A tryptophan sits on a loop beside a patch of nonpolar strand residues in the target, the CBM20 domain of putative glycerophosphocholine phosphodiesterase GPCPD1 homolog 1 from Caenorhabditis elegans. Its partner here is a 94-residue minibinder, and each mutant of that binder is built on the current lead and compared with it. All the structures and binding outcomes are computed, and none is measured.

Target sequence: MDQDYKAHFKVFCSEVREWEKIHVVGSLPVLGEWNPRKSFPLTKSTDEENTFHAIVSVPSSIKEFNFRYIRVMYLDPSENNTSEPIMVLSKWETFNNARTCLIGVESQDGVARKNITDQFGS

Starting binder: GKRKRDLDEESEEYKVLENVAKQVEKRVEGDVYMLNKYGQIFVVFKNESGDTVVVFLDDDDNLRAFVVNDTDDEYSDETLDNLSVKEILKLVKR

Here is the predicted structure of the unmutated complex.
């Protein structure tokens, strides 16, 4: 039986500006295959300051994937709003190789889950 | 009541980017935009190839440009750091 795993991303970033977003970009198609324009958006937590999260379904056939967090901003130079906003890459998290997630199974209520907790840029 | 601008036109950031915008305006066929996002200023224009160029100051007050390349196959957007005004003006012809 092929079931998706739920990758729970949680990242802390105190330097993000109010109008910026945090996305995750990575090797998986759902993470945009390293194309920042196709990256997965994180949602700002209402409960924890400077905290961003997402739940991403990962096919069970995937045993390992790589990713990074990015800060992005959206600019709309036209008042007509007839085209999509420009996505500007504000910052990749720096240093080292991309982060690696190894898929291990943690069952919670019968659902496979992987918890990922990071600090932006470390 | 009077509206207040979030943007300080006496700021060093405004003066630098206004100069960039005025210089670019002399050289491009299309519009040049000067945008304000929560007090941060951006200059936006299209270069000769039709790619969008976004100019702003980084955390160290150095000029940075982000070039949005229109490609279907691979990500090719560019970040160009520590630019002079002259180097930014060369981006108009790209």
């Amino acid at each position: 039986m092929d079931q998706d795993y739920k990758a729970h991303f949680k990242v802390f970033c105190s330097e993000v500006r109010e109008w910026e977003k945090i996305h995750v970009v990575g090797s998986l198609p759902v993470l945009g295959e390293w194309n920042p324009r196709k990256s997965f958006p994180l949602t700002k937590s209402t409960d924890e300051e400077n905290t961003f999260h997402a739940i991403v379904s990962v096919p069970s056939s995937i045993k390992e994937f790589n990713f990074r967090y990015i800060r992005v901003m959206y600019l709309d130079p036209s008042e007509n709003n007839t085209s999509e906003p420009i996505m500007v890459l504000s910052k990749w998290e720096t240093f080292n190789n991309a982060r690696t997630c190894l898929i291990g199974v943690e069952s919670q209520d019968g659902v496979a889950r992987k918890n990922i907790t990071d600090q932006f840029g470390s | 009541g009077k509206r207040k601008r979030d943007l300080d036109e006496e700021s060093e950031e405004y003066k630098v980017l206004e100069n960039v915008a005025k210089q670019v305006e002399k050289r491009v066929e299309g519009d040049v935009y000067m945008l304000n996002k929560y007090g941060q200023i951006f200059v936006v224009f299209k270069n000769e190839s039709g790619d969008t160029v976004v100019v702003f100051l980084d955390d160290d007050d150095n000029l940075r440009a982000f070039v949005v390349n229109d490609t279907d196959d691979e990500y090719s957007d560019e970040t160009l750091d520590n630019l002079s005004v002259k180097e930014i003006l060369k981006l108009v012809k790209r």

The first mutant carries Val16Ile, Tyr38Glu and Asn69His, and the prediction suggests essentially unchanged binding. Position 16, in the binder's first helix, has no stable contact with either side chain. On a binder loop, Glu38 still leans on target Trp19 as the tyrosine does, but brings a negative charge near target Glu18. His69 gives up the asparagine's backbone hydrogen bond with target Arg37. Binder Arg3 meanwhile gains a salt bridge to target Glu79 and a hydrogen bond to the backbone of target Pro77, which may offset these costs. The starting design remains the current lead.

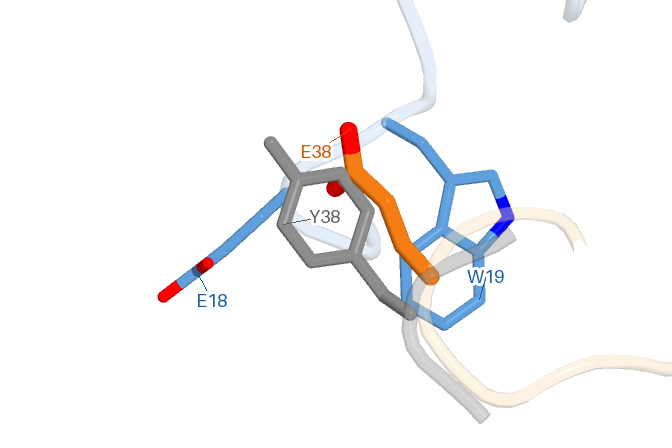
Tyr38Glu beside target Glu18 and Trp19, with the old side chain in gray, the new one in orange and target residues in blue. These views use one predicted model apiece and draw its polar contacts as dashes; a bond that most other predictions lack is treated as absent in the text.

For Val44Tyr with Thr71Asp, predicted affinity is about the same, and neither is kept. Val44, on the binder's second strand, rests against target Pro77, whereas the much larger tyrosine only grazes target Ser78. Asp71 loses the threonine's faint contact with target Arg37. Nearby binder residues lose packing on target Leu75 and Pro77, while binder Gln40 gains a hydrogen bond to target Arg17, so this looks like an even trade.

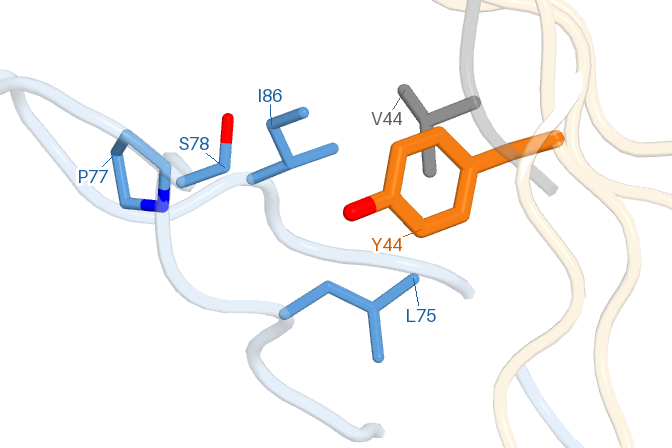
Val44Tyr with target Leu75, Pro77, Ser78 and Ile86.

Glu9Lys, Leu35Ile and Tyr38Glu together come out level in modelled affinity, leaving the current lead in place. Binder residue 9 makes no lasting contact. On the first strand, isoleucine covers target Pro77 as leucine does, a conservative exchange against a nonpolar ring, and Glu38 again lies against target Trp19.

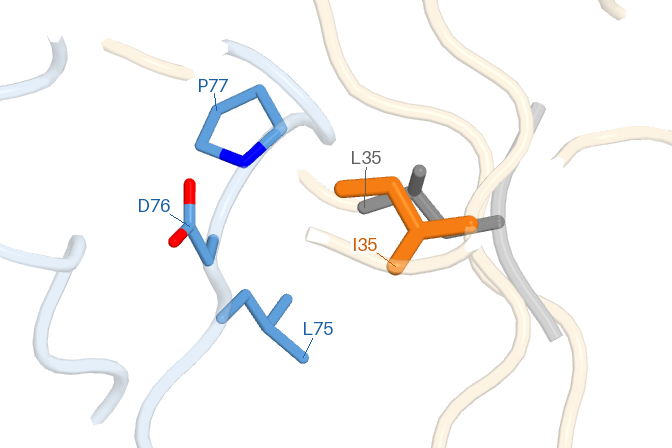
Leu35Ile with target Leu75, Asp76 and Pro77.

Modelling Lys37Asp with Asp77Val suggests better binding, and this mutant becomes the current lead. Binder Lys37 lies along target Leu75, while the shorter aspartate only brushes that region. On the binder's fifth strand, residue 77 trades a salt bridge with target Arg37 for nonpolar packing against target Leu89. The whole pose shifts, with binder Phe66 moving off target Leu89 to meet Met73 and Ser90, and binder Val68 reaching target Val88. The valine is the more obvious source of the gain, although the pair cannot be separated here.

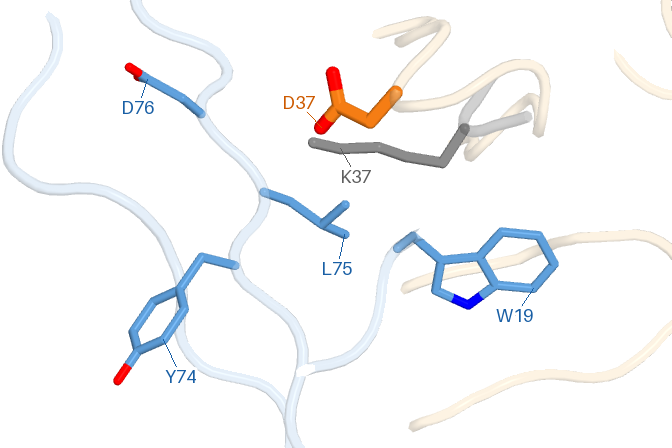
Lys37Asp with target Trp19, Tyr74, Leu75 and Asp76.

With Gly1Asn and Val54Ile, predicted affinity is badly compromised, and both are dropped. In the current lead, Gly1 skims target Glu79 and Val54, on the third strand, sits against target Leu75. The mutant cannot be placed reliably, so its contacts are unknown. There may be no room for an extra carbon at position 54, but that is an inference.

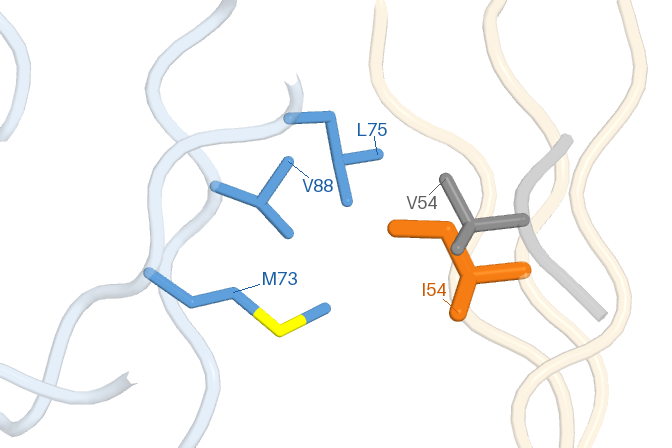
Val54Ile with target Met73, Leu75 and Val88.

Gly1Leu with Gln40Ile moves computed affinity up, and both are carried forward. Leu1 has no settled partner, losing even the glycine's slight contact. On the second strand, Ile40 meets target Trp19 just as the glutamine does, and a wholly nonpolar side chain may suit the indole ring in this setting. Elsewhere, binder Lys4 gains a hydrogen bond to the backbone of target Asp76, and binder Phe42 slips off the tryptophan.

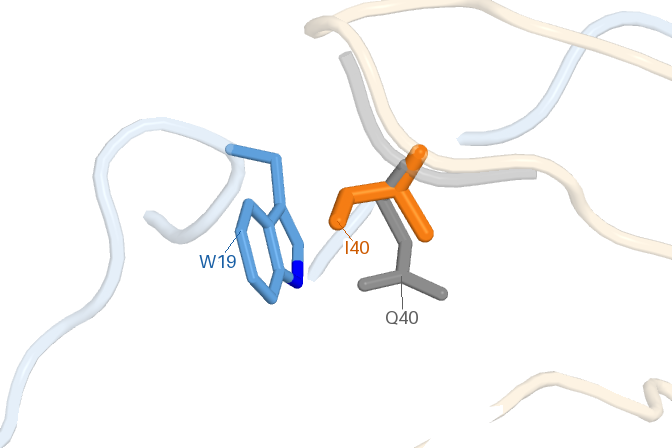
Gln40Ile beside target Trp19.

The prediction for Asp59Glu with Val77Asp points to much poorer binding, so the current lead stands. Before mutation, binder loop residue Asp59 forms a salt bridge with target Arg17, and Val77 covers target Leu89; afterwards there is no dependable pose. Glutamate keeps the charge but changes its reach, and aspartate would put a carboxylate against a leucine. The starting design accommodates Asp77, but in the earlier pose, where it pairs with target Arg37.

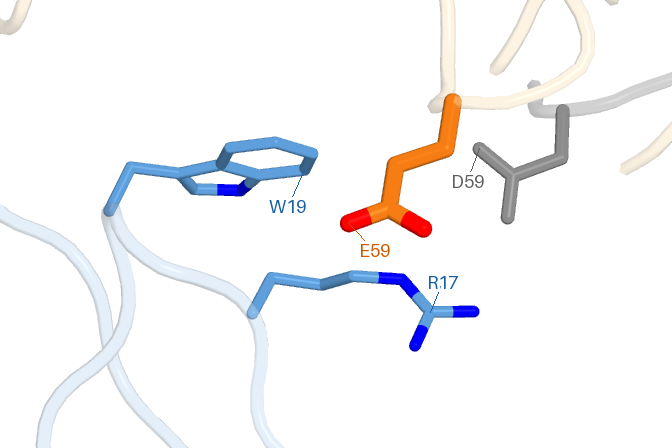
Asp59Glu with target Arg17 and Trp19.

Expected affinity for Asp6Lys with Leu35Glu is far lower, and the pair is set aside. Binder Asp6 has no regular contact, whereas Leu35 lies against target Asp76 and Pro77. The mutant's placement is uncertain, but a glutamate here would plausibly both weaken the nonpolar cover on the proline and repel the aspartate.

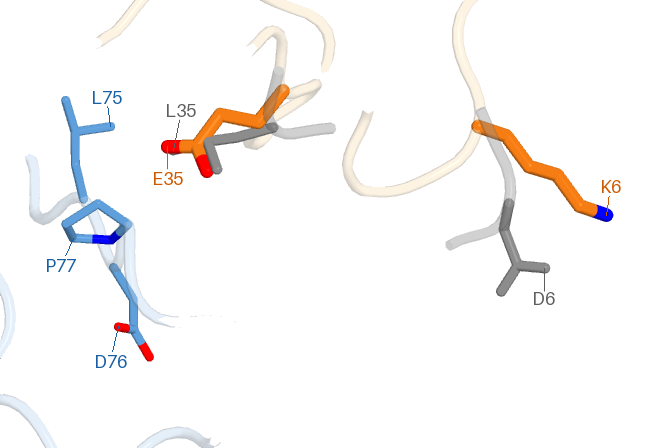
Leu35Glu and Asp6Lys, shown with target Leu75, Asp76 and Pro77.

Phe42Met with Asp59Trp sends modelled affinity sharply down, and neither is retained. Phe42, on the binder's second strand, spans target Met73 and Leu75, and a flexible methionine may be a poor substitute for its broad ring. Tryptophan at 59 cannot keep the salt bridge to target Arg17. With no trustworthy structure for the mutant, either loss could be responsible.

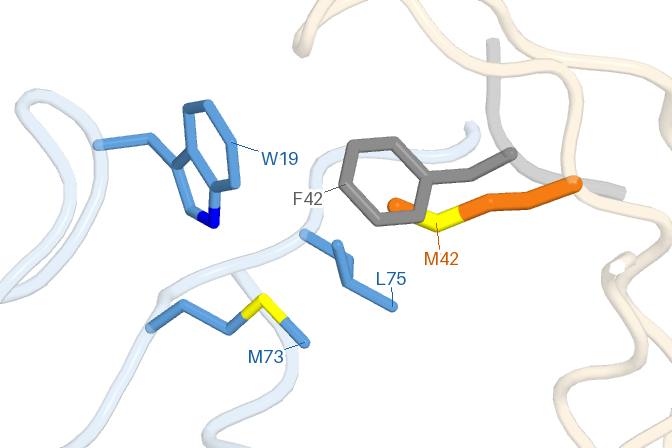
Phe42Met with target Trp19, Met73 and Leu75.

Modelling Thr52Asp with Val77Thr suggests much weaker binding, and the current lead is unchanged. Binder Thr52, on the third strand, touches target Ile86, and Val77 touches target Leu89. Both mutations add polarity opposite aliphatic side chains, with threonine keeping valine's shape but replacing a methyl with a hydroxyl. The cost of burying polar groups is a reasonable explanation, though the new pose is too doubtful to confirm it.

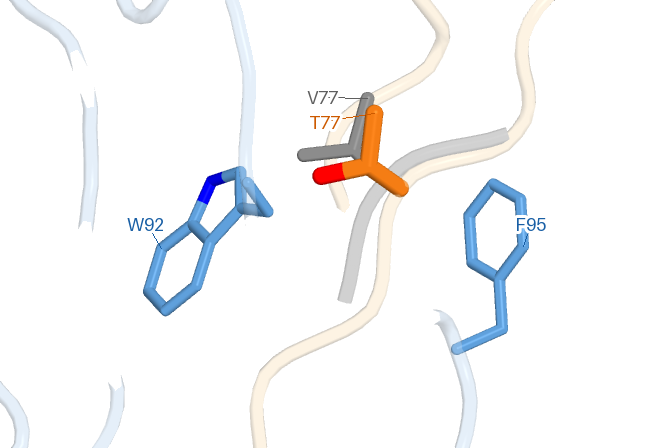
Val77Thr with target Trp92 and Phe95, the old binder laid onto the new pose.

For Asp6Lys, Leu35Glu and Thr71Ser, predicted affinity is severely reduced, and none is kept. This is the earlier pair plus a conservative change at binder Thr71, which has no stable contact in the current lead. Again no reliable complex emerges, and the likeliest culprit is a charge replacing the leucine beside target Asp76 and Pro77.

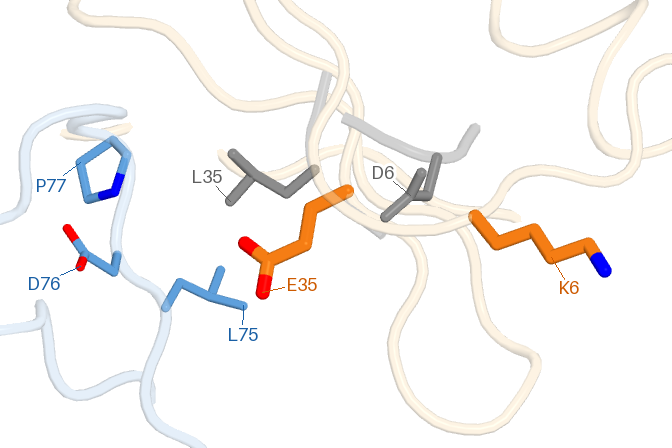
Leu35Glu and Asp6Lys, with target Leu75, Asp76 and Pro77 drawn.

Leu35Ile, Asp37Lys and Tyr38Ala together raise computed affinity, and all three enter the current lead. Ile35 holds on to target Pro77 but leaves Asp76. Where binder Asp37 hardly reaches the target, the restored lysine lies across target Trp19 and Leu75 and hydrogen bonds to the backbone of target Tyr74, taking over that role from binder Tyr38. The small Ala38 fits against target Glu18 and Trp19, and binder Phe42 regains the tryptophan. Lysine seems well suited here, offering a long nonpolar stem and a donor at its tip, though the gain belongs to the trio.

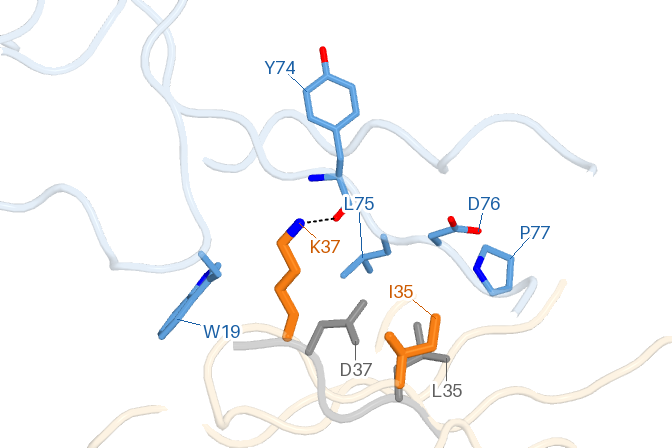
Leu35Ile and Asp37Lys with target Trp19, Tyr74, Leu75, Asp76 and Pro77.

The prediction for Leu1Gly with Asp72Glu indicates little change in binding, and they are not adopted. Binder residue 1 stays free of the target, and loop residue 72 keeps its backbone hydrogen bond with target Arg37 whichever acid it carries. The apparent indifference to Leu1 hints that Gln40Ile matters more in their earlier pairing.

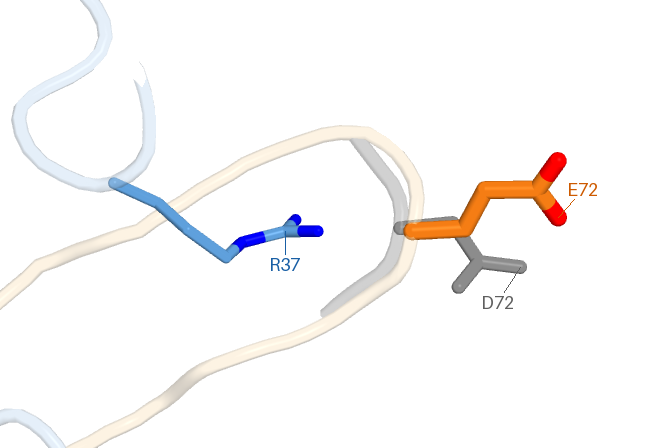
Asp72Glu beside target Arg37.

Expected affinity for Ile35Arg with Phe42Met is heavily compromised, so the current lead stays. These mutations replace the isoleucine on target Pro77 and the ring that now bridges target Trp19, Met73 and Leu75, and the mutant finds no convincing placement. Charges of both signs at binder position 35 accompany large losses, as does Met42 on both occasions, but none of these is tested alone.

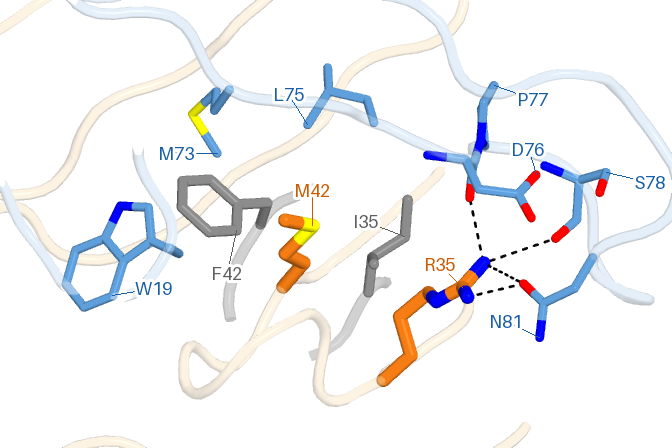
Ile35Arg and Phe42Met with target Trp19, Met73, Leu75, Pro77 and nearby residues.

Lys37Asp with Asp72Glu drives modelled affinity steeply down, and both are discarded. Binder Asp37 merely grazes target Trp19, Tyr74 and Leu75, losing the lysine's packing and hydrogen bond, and Glu72 lets go of target Arg37. Since Asp72Glu is tolerated alongside Leu1Gly, suspicion falls on Lys37Asp. That same mutation is part of an earlier improvement, but there it arrives with Asp77Val and with binder Tyr38 present. With alanine at 38, the lysine's bond to the target backbone probably has no substitute.

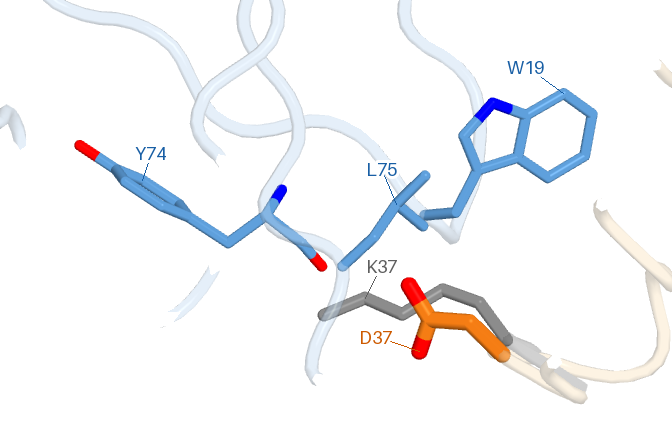
Lys37Asp with target Trp19, Tyr74 and Leu75.

Modelling Ile40Gln with Val44Ile suggests better binding, and this mutant takes over as the current lead. Binder residue 40 stays against target Trp19 in either form. Val44 only just reaches target Leu75 and Ile86, while isoleucine, one carbon larger, settles against the leucine, and binder Ile35 now joins it there. Fuller cover of target Leu75 is the natural reading. Because opposite exchanges at position 40 each appear in an improved mutant, neither side chain is clearly preferred there.

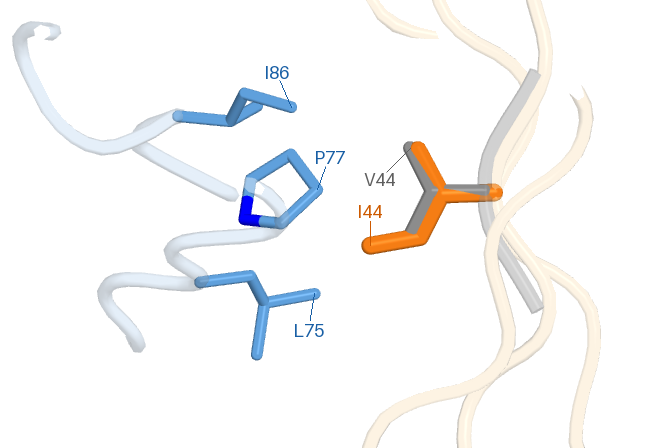
Val44Ile with target Leu75, Pro77 and Ile86.

For Lys4His with Val68Phe, predicted affinity is essentially unaltered, and the current lead is retained. His4 keeps the lysine's hydrogen bond to the backbone of target Asp76, loses the one to Ser78 and leans on target Glu79. On the fourth strand, Phe68 extends the valine's contact with target Val88 to Met87 and Leu89. However, binder Phe42, Thr52 and Phe66 lose target Leu75, Ile86 and Val88 respectively, so the larger ring seems mostly to redistribute the packing.

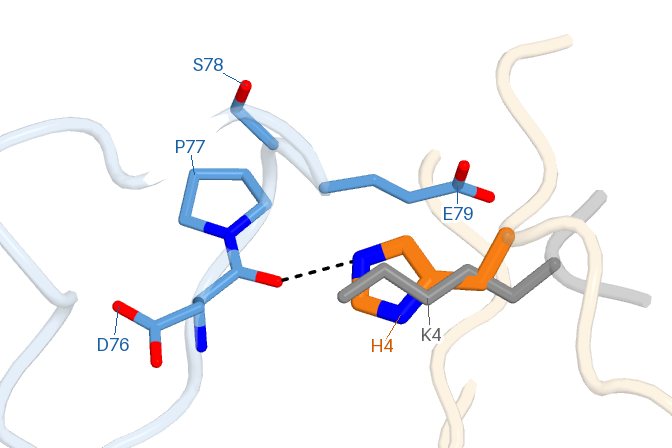
Lys4His with target Asp76, Pro77, Ser78 and Glu79.

The best design overall is the mutant that brings in Ile40Gln and Val44Ile. It differs from the start by Gly1Leu, Leu35Ile, Tyr38Ala, Val44Ile and Asp77Val, and it is predicted to bind far better, with a confidently modelled interface.

Final binder: LKRKRDLDEESEEYKVLENVAKQVEKRVEGDVYMINKAGQIFVIFKNESGDTVVVFLDDDDNLRAFVVNDTDDEYSVETLDNLSVKEILKLVKR

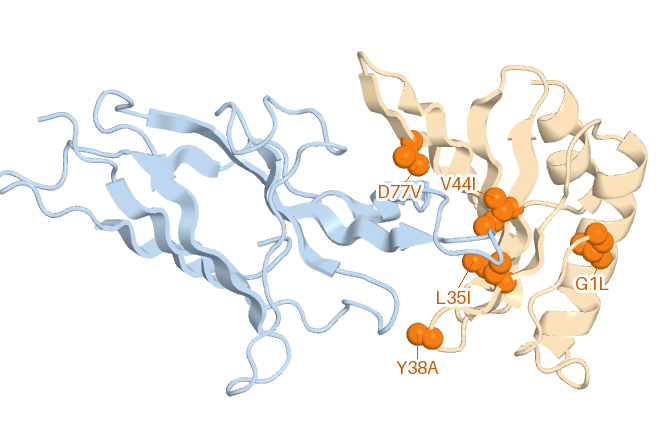
The whole final complex, with the target in pale blue, the binder in pale orange and side chains that differ from the start as orange spheres.

What the predictions favor against this target is a largely nonpolar sheet face matched to its Trp19, Met73, Leu75, Pro77 and the strand from Ile86 to Leu89. On the binder, that means an aromatic ring at 42, leucine or isoleucine at 35, isoleucine at 44 and a compact valine at 54, all gathered around target Leu75. Binder Thr52, Phe66, Val68, Tyr75 and Val77 cover the target strand, although Phe66 and Tyr75 are never varied. Near the target's tryptophan, the predictions favor binder Lys37 paired with a small residue at 38, and accept glutamine or isoleucine at 40.

Polar contacts surround this patch in the model, with binder Asp59 pairing with target Arg17, binder residues 70 to 72 engaging target Arg37, and binder Lys4 reaching the backbone around target Pro77. The predictions disfavor mutants that put a charge at binder position 35, add polarity at 52 and 77, replace Phe42 or Asp59, enlarge Val54, or exchange Lys37 for aspartate once Tyr38 is gone, though each warning rests on mutations made in combination. Mutants with bulky aromatics at 44 or 68 bring no predicted gain.